The target is Excisionase: MNQVDVPIWERYTLTIEEAAKYFRIGENKLRRLAEENKNAGWLIMNGNRIQIKRKQFEKVIDTLDVI

The starting minibinder is: SESVIDRLGEKLDDIANNSPVEEHREIAQQVLLYISYYDDAAEKVLKEGKKILKKEPNGEEIEKIIDEAIAEVRKWRAEKAAQ

This is the structural model for those sequences.
């Protein structure tokens, strides 16, 4: 099934790779953070794949003192 | 202002985590996973979600937002086809 060219900021769920680009966080760092926090409200599970809820993670980033 | 996809996503996230009806939780999660693809699969899942989730307590509101999302998907597809 062909994927439409939809901008990352218009997508509700992002892959780890997409989220890393959007939030300017290293991909490996973000993957480890997600794996260490599997029950966090900013994650959604697609089978064995972890995806990021963009809007929810924006709220987390907005409240952090250190990134 | 908040996009249609974000507004729908927040409603569906609440349903996926909190609805007492398993079928509603399952379809909400499916819509969340596919709504950002803006393709025929996304439209199909949105239509199925509309049929099932109108039974939620806030089903009238959910139905309206899903209709807006379907319109957005169709608009995007029409714009792509015109390129």
């Amino acid at each position: 099934m062909n994927q439409v060219d939809v901008p990352i900021w218009e997508r509700y769920t992002l892959t780890i790779e997409e989220a890393a680009k959007y939030f300017r966080i290293g991909e490996n760092k973000l993957r480890r953070l997600a794996e260490e926090n599997k029950n966090a409200g900013w994650l959604i599970m697609n089978g064995n794949r972890i995806q990021i809820k963009r809007k929810q993670f924006e709220k987390v980033i907005d409240t952090l003192d250190v990134i | 202002s908040e996009s249609v996809i974000d507004r729908l996503g927040e409603k569906l996230d609440d349903i996926a985590n909190n609805s007492p009806v398993e079928e509603h939780r399952e379809i909400a999660q499916q819509v969340l996973l596919y709504i950002s693809y803006y393709d025929d699969a996304a439209e199909k899942v949105l239509k199925e979600g509309k049929k099932i989730l109108k039974k939620e307590p806030n089903g009238e509101e959910i139905e309206k937002i899903i209709d807006e999302a379907i319109a957005e998907v169709r608009k995007w597809r029409a714009e792509k086809a015109a390129q």

All structures and effects on binding here are computational predictions, not measurements.

Problem: The starting binder is our reference. What happens with E10D and D13N in its helix 1 and L33F in helix 2?

Solution: Predicted affinity is higher, and this candidate becomes the reference. D10 keeps the hydrogen bond to target Y12, loses that to Q56, and shifts its salt bridge from K59 to K55. N13 trades a salt bridge with target K53 for a hydrogen bond. The larger F33 retains target I44 and N46 and also reaches R49 and Q51. No single mutation can take the credit.

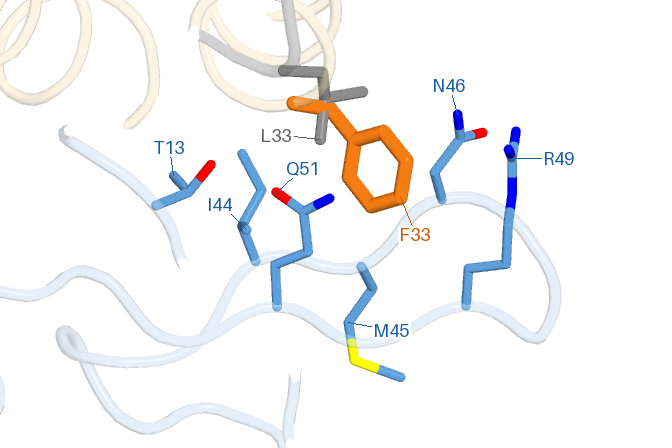
L33F (old side chain gray, new orange) beside target I44, N46, R49 and Q51 (blue). These views use one predicted model apiece and draw its polar contacts as dashes; the text counts only contacts that most of the models share.

Problem: What follows from D6E in helix 1, S36P in helix 2 and the loop mutation Y38S?

Solution: Predicted affinity is far lower, with no reliable placement of the binder. In the reference, D6 pairs with target R54, S36 hydrogen-bonds to target Y12 and T13, and Y38 rests against target V4 and V6. Proline lacks serine's hydroxyl and may distort the helix, while Y38S removes a packing ring.

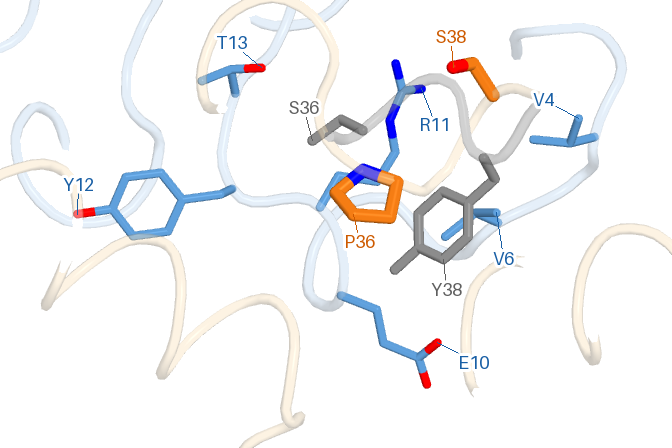
S36P and Y38S overlaid on the reference pose, near target V4, V6, Y12 and T13.

Problem: How does the binder fare with G9Y in helix 1 and F33H?

Solution: The pair is predicted to destabilize the complex greatly, leaving its geometry uncertain. The G9 backbone hydrogen-bonds to target Y12, so there may be little room for a ring. Histidine is also more polar than F33 and may suit target I44 less.

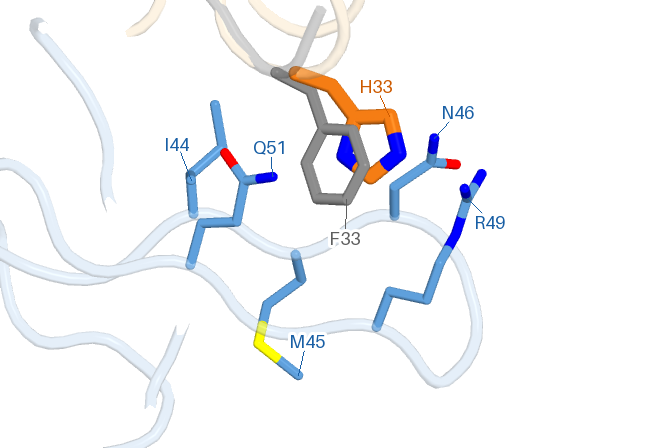
F33H on the reference pose, near target I44, N46 and Q51.

Problem: And S36N alone?

Solution: The predicted effect is strongly negative, and no convincing complex emerges. S36 hydrogen-bonds to the backbone of target Y12 and T13 and to the T13 side chain. Asparagine is polar too, but probably too large for this snug arrangement.

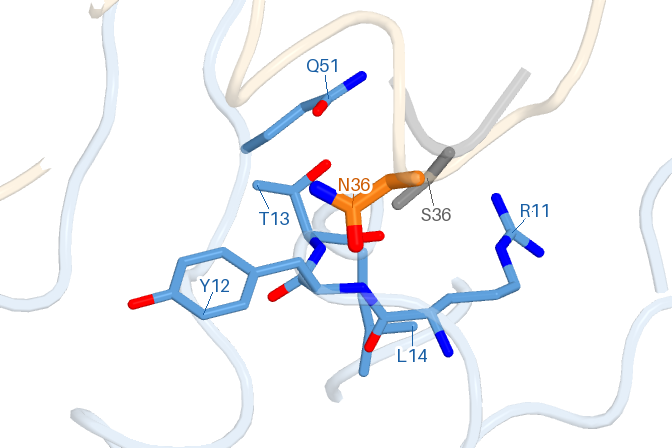
S36N on the reference pose, beside target R11, Y12 and T13.

Problem: Suppose helix 1 takes D10F and N13A. What then?

Solution: Predicted affinity is much lower, and the binding mode is unresolved. Phenylalanine cannot reproduce D10's polar bonds to target Y12 and K55, nor alanine N13's bond to target K53. Either loss could matter.

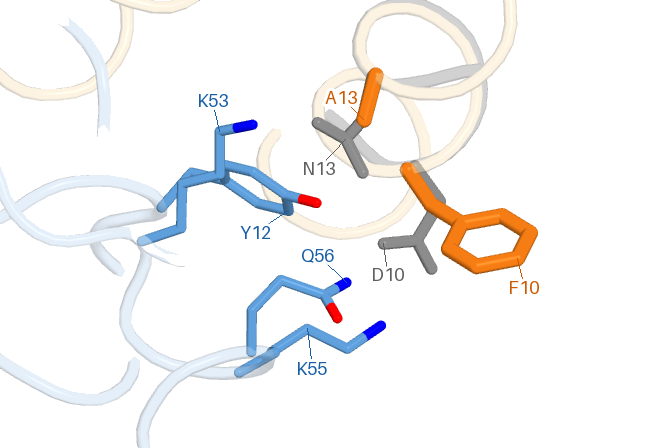
D10F and N13A on the reference pose, with target Y12, K53 and K55.

Problem: What about F33W and I35Y in helix 2, together with Y38E?

Solution: This candidate is predicted to destabilize the complex severely and cannot be placed with confidence. Larger rings may crowd target I44, where F33 sits, and target Y12, which I35 only grazes. Y38E also puts a negative charge near target E10.

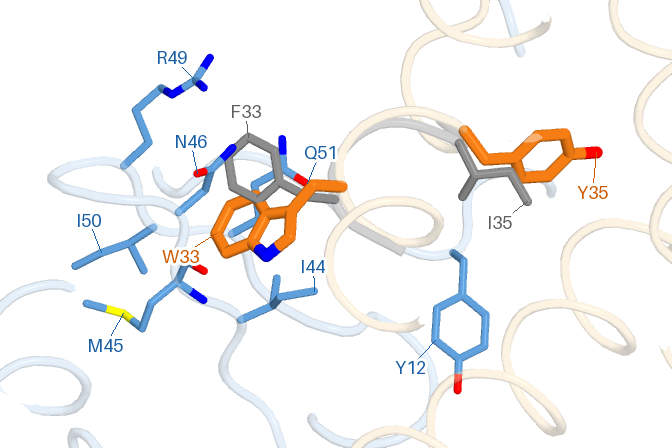
F33W and I35Y overlaid on the reference pose, near target Y12, I44 and N46.

Problem: Which way do N13E and the helix 2 mutation L32A move things?

Solution: Predicted affinity is far lower, without a dependable structure. L32 lies against target Y12 and I44, where alanine would likely leave a gap. Glutamate could in principle pair with target K53, N13's partner, so its share is unclear.

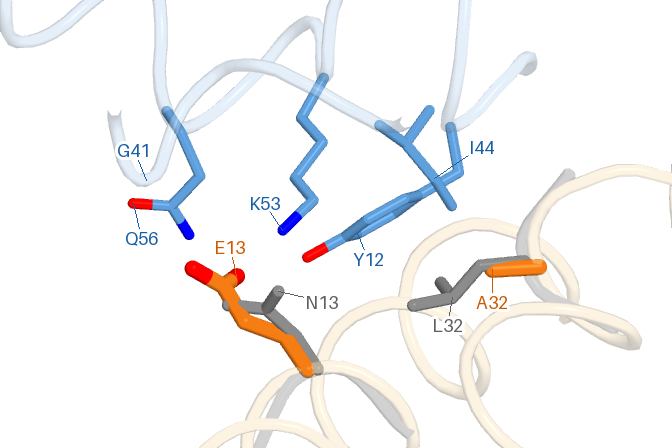
L32A and N13E on the reference pose, with target Y12, I44 and K53.

Problem: What do you expect from D6W, N13Q and L32S?

Solution: The predicted effect is sharply negative, and the binder's position is uncertain. Tryptophan cannot keep D6's salt bridge to target R54, glutamine lengthens the side chain facing target K53, and serine removes L32's hydrophobic bulk. Any of these may contribute.

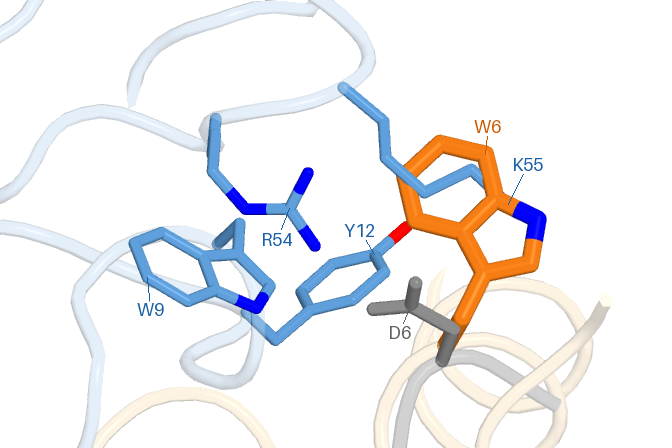
D6W on the reference pose, near target Y12, R54 and K55.

Problem: Over in helix 4, what does E72K do?

Solution: It is predicted to stabilize the complex and joins the reference. E72 has no stable contact, whereas K72 forms a salt bridge with target E10. Binder Y37 also gains a hydrogen bond to target Q51. This mutation stands alone, and charge complementarity is the likely reason.

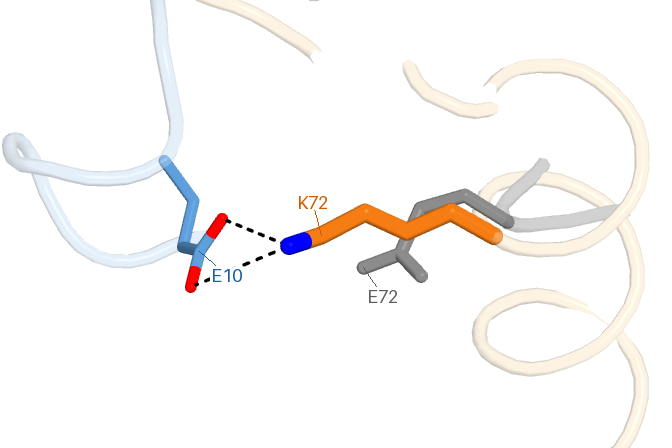
E72K beside target E10.

Problem: With K72 in place, what if D10E, N13D and F33L restore the starting residues?

Solution: Predicted affinity is lower, so the reference stands. D13 regains its salt bridge to target K53, but binder E10 loses the one to target K55, and L33 falls short of target R49 and Q51. Binder Y34 and Y37 lose hydrogen bonds as well. The losses apparently outweigh the gains.

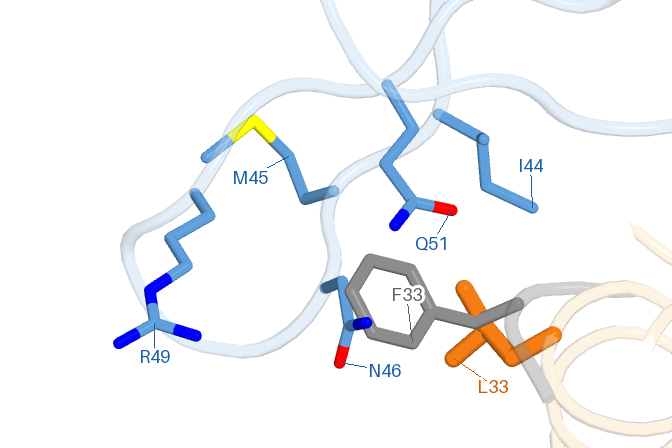
F33L with target I44, N46, R49 and Q51.

Problem: How do D6M and A16Q in helix 1 fare alongside Q29K in helix 2?

Solution: The predicted effect is positive, and all three are carried forward. M6 gives up the salt bridge to target R54 and lies against Y12 and K55. Q16 hydrogen-bonds to target K53, where alanine makes no lasting contact. K29 keeps glutamine's contacts with target I44 and the M45 backbone. The new packing and hydrogen bond are both plausible contributors.

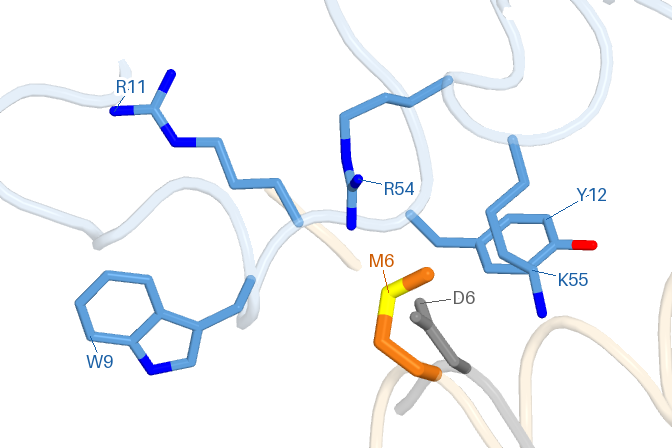
D6M near target Y12, R54 and K55.

Problem: What comes of D10E with N13E?

Solution: Predicted affinity is lower. E13 gains a salt bridge to target K53 and hydrogen bonds to Y12 and Q56, but binder E10 only brushes target Y12 and K55, where D10 makes polar bonds. The shorter aspartate seems to fit better.

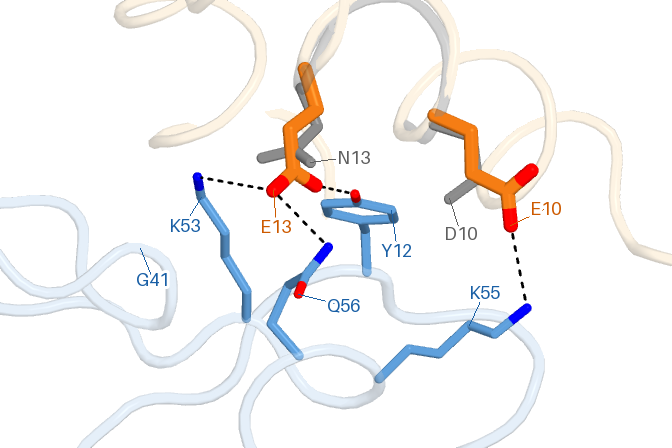
N13E and D10E with target Y12, K53, K55 and Q56.

Problem: What results from Y38R in the loop and E79K in helix 4?

Solution: They are predicted to stabilize the complex, and both enter the reference. R38 keeps tyrosine's contacts with target V6 and the E10 backbone, and adds a salt bridge to that glutamate. K79 makes no persistent contact. The new bridge may explain the gain, although binder E2 leaves target K55 and approaches the like-charged target E10.

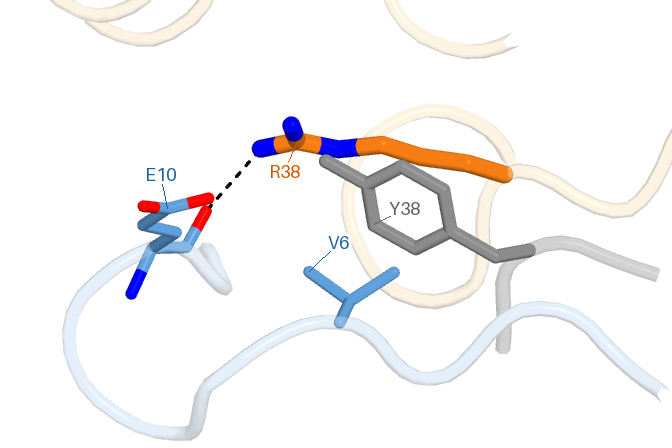
Y38R beside target V6 and E10.

Problem: Where do M6N, F33Y and I35F lead?

Solution: Predicted affinity is much lower, with no trustworthy arrangement. M6 and I35 both touch target Y12, while F33 nestles against target T13, I44, M45 and N46. Added polarity at binder positions 6 and 33, or bulk at 35, may spoil this packing.

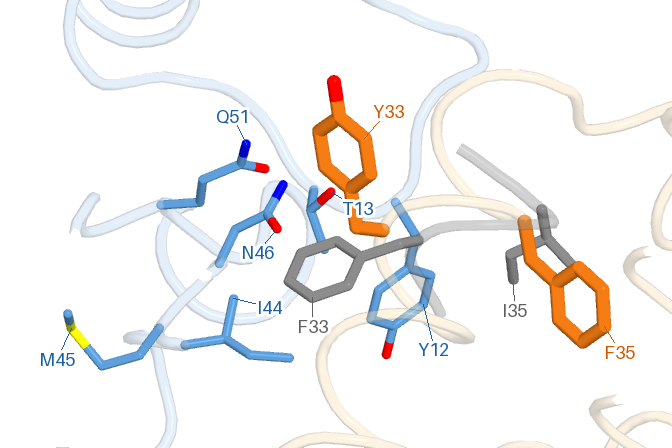
F33Y and I35F on the reference pose, near target Y12, T13 and I44.

Problem: How about Q16F with F33N?

Solution: The predicted effect is heavily negative, and the binding geometry is undetermined. Phenylalanine cannot supply Q16's hydrogen bond to target K53, and asparagine probably cannot cover the surface around target I44 as F33 does.

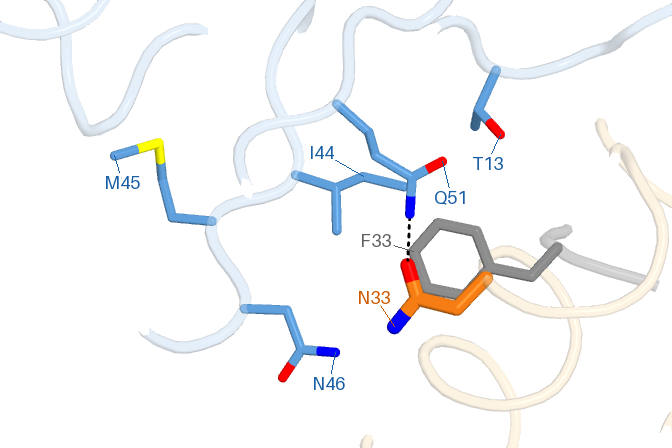
F33N with target T13, I44, M45 and N46.

Problem: What does N17E, in helix 1, do by itself?

Solution: It is predicted to destabilize the complex greatly. N17 hydrogen-bonds to target K53 and the G41 backbone, whereas E17 makes only a salt bridge with K53. Glutamate lacks the amide's hydrogen-bond donor, and the charge pair apparently cannot compensate.

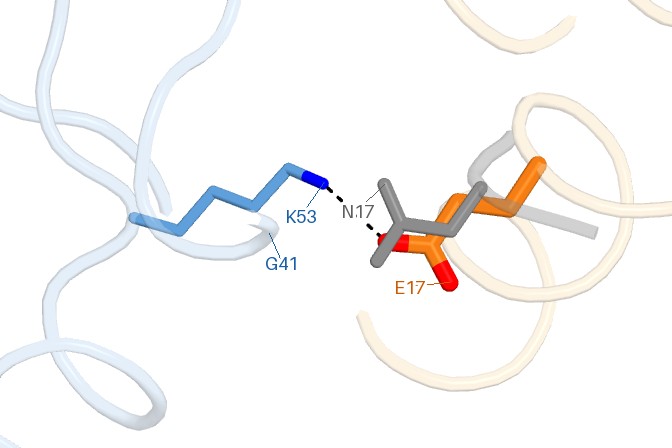
N17E beside target G41 and K53.

Problem: What is the effect of D10H with F33L?

Solution: Predicted affinity is far lower. H10 still hydrogen-bonds to target Y12 but loses the K55 salt bridge. L33 keeps target I44 and N46 but loses T13 and M45. Either change may be responsible.

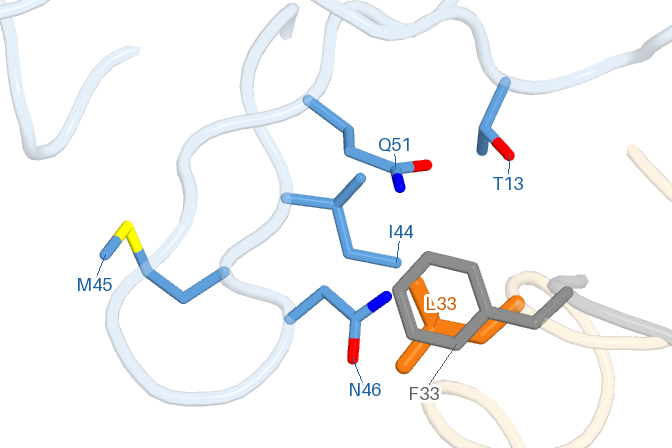
F33L with target T13, I44, M45 and N46.

The best design carries D6M, E10D, D13N, A16Q, Q29K, L33F, Y38R, E72K and E79K, and its predicted affinity is far higher than the starting binder's: SESVIMRLGDKLNDIQNNSPVEEHREIAKQVLFYISYRDDAAEKVLKEGKKILKKEPNGEEIEKIIDEAIAKVRKWRAKKAAQ

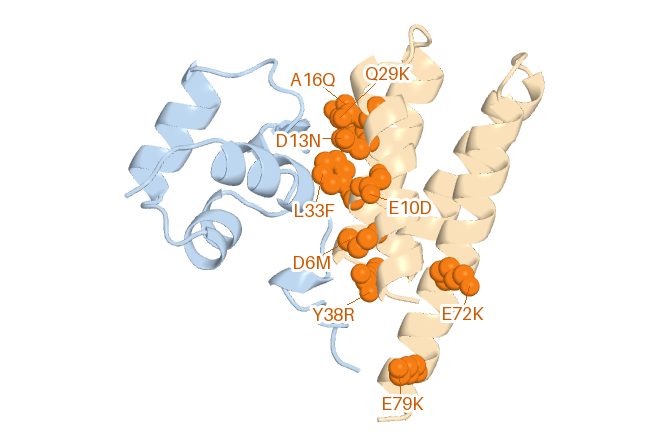
The final complex, with the target pale blue, the binder pale orange and the mutated side chains as orange spheres.

What, then, does this target want? The predictions favor hydrophobic packing on target Y12 and I44, shared among binder M6, L32, F33 and I35. Around that core they favor closely fitted polar groups: S36 at the target's Y12 and T13 backbone, D10 at target Y12 and K55, and the amides N13, Q16 and N17 at target K53, with N17 also reaching target G41. Positive side chains at binder positions 38 and 72 complement target E10.

The clearest mutations to avoid are S36N and N17E, each predicted to be very costly alone. The predictions also disfavor shrinking L32, putting rings at position 35, and replacing D10 or F33, though that evidence comes only from combined mutations.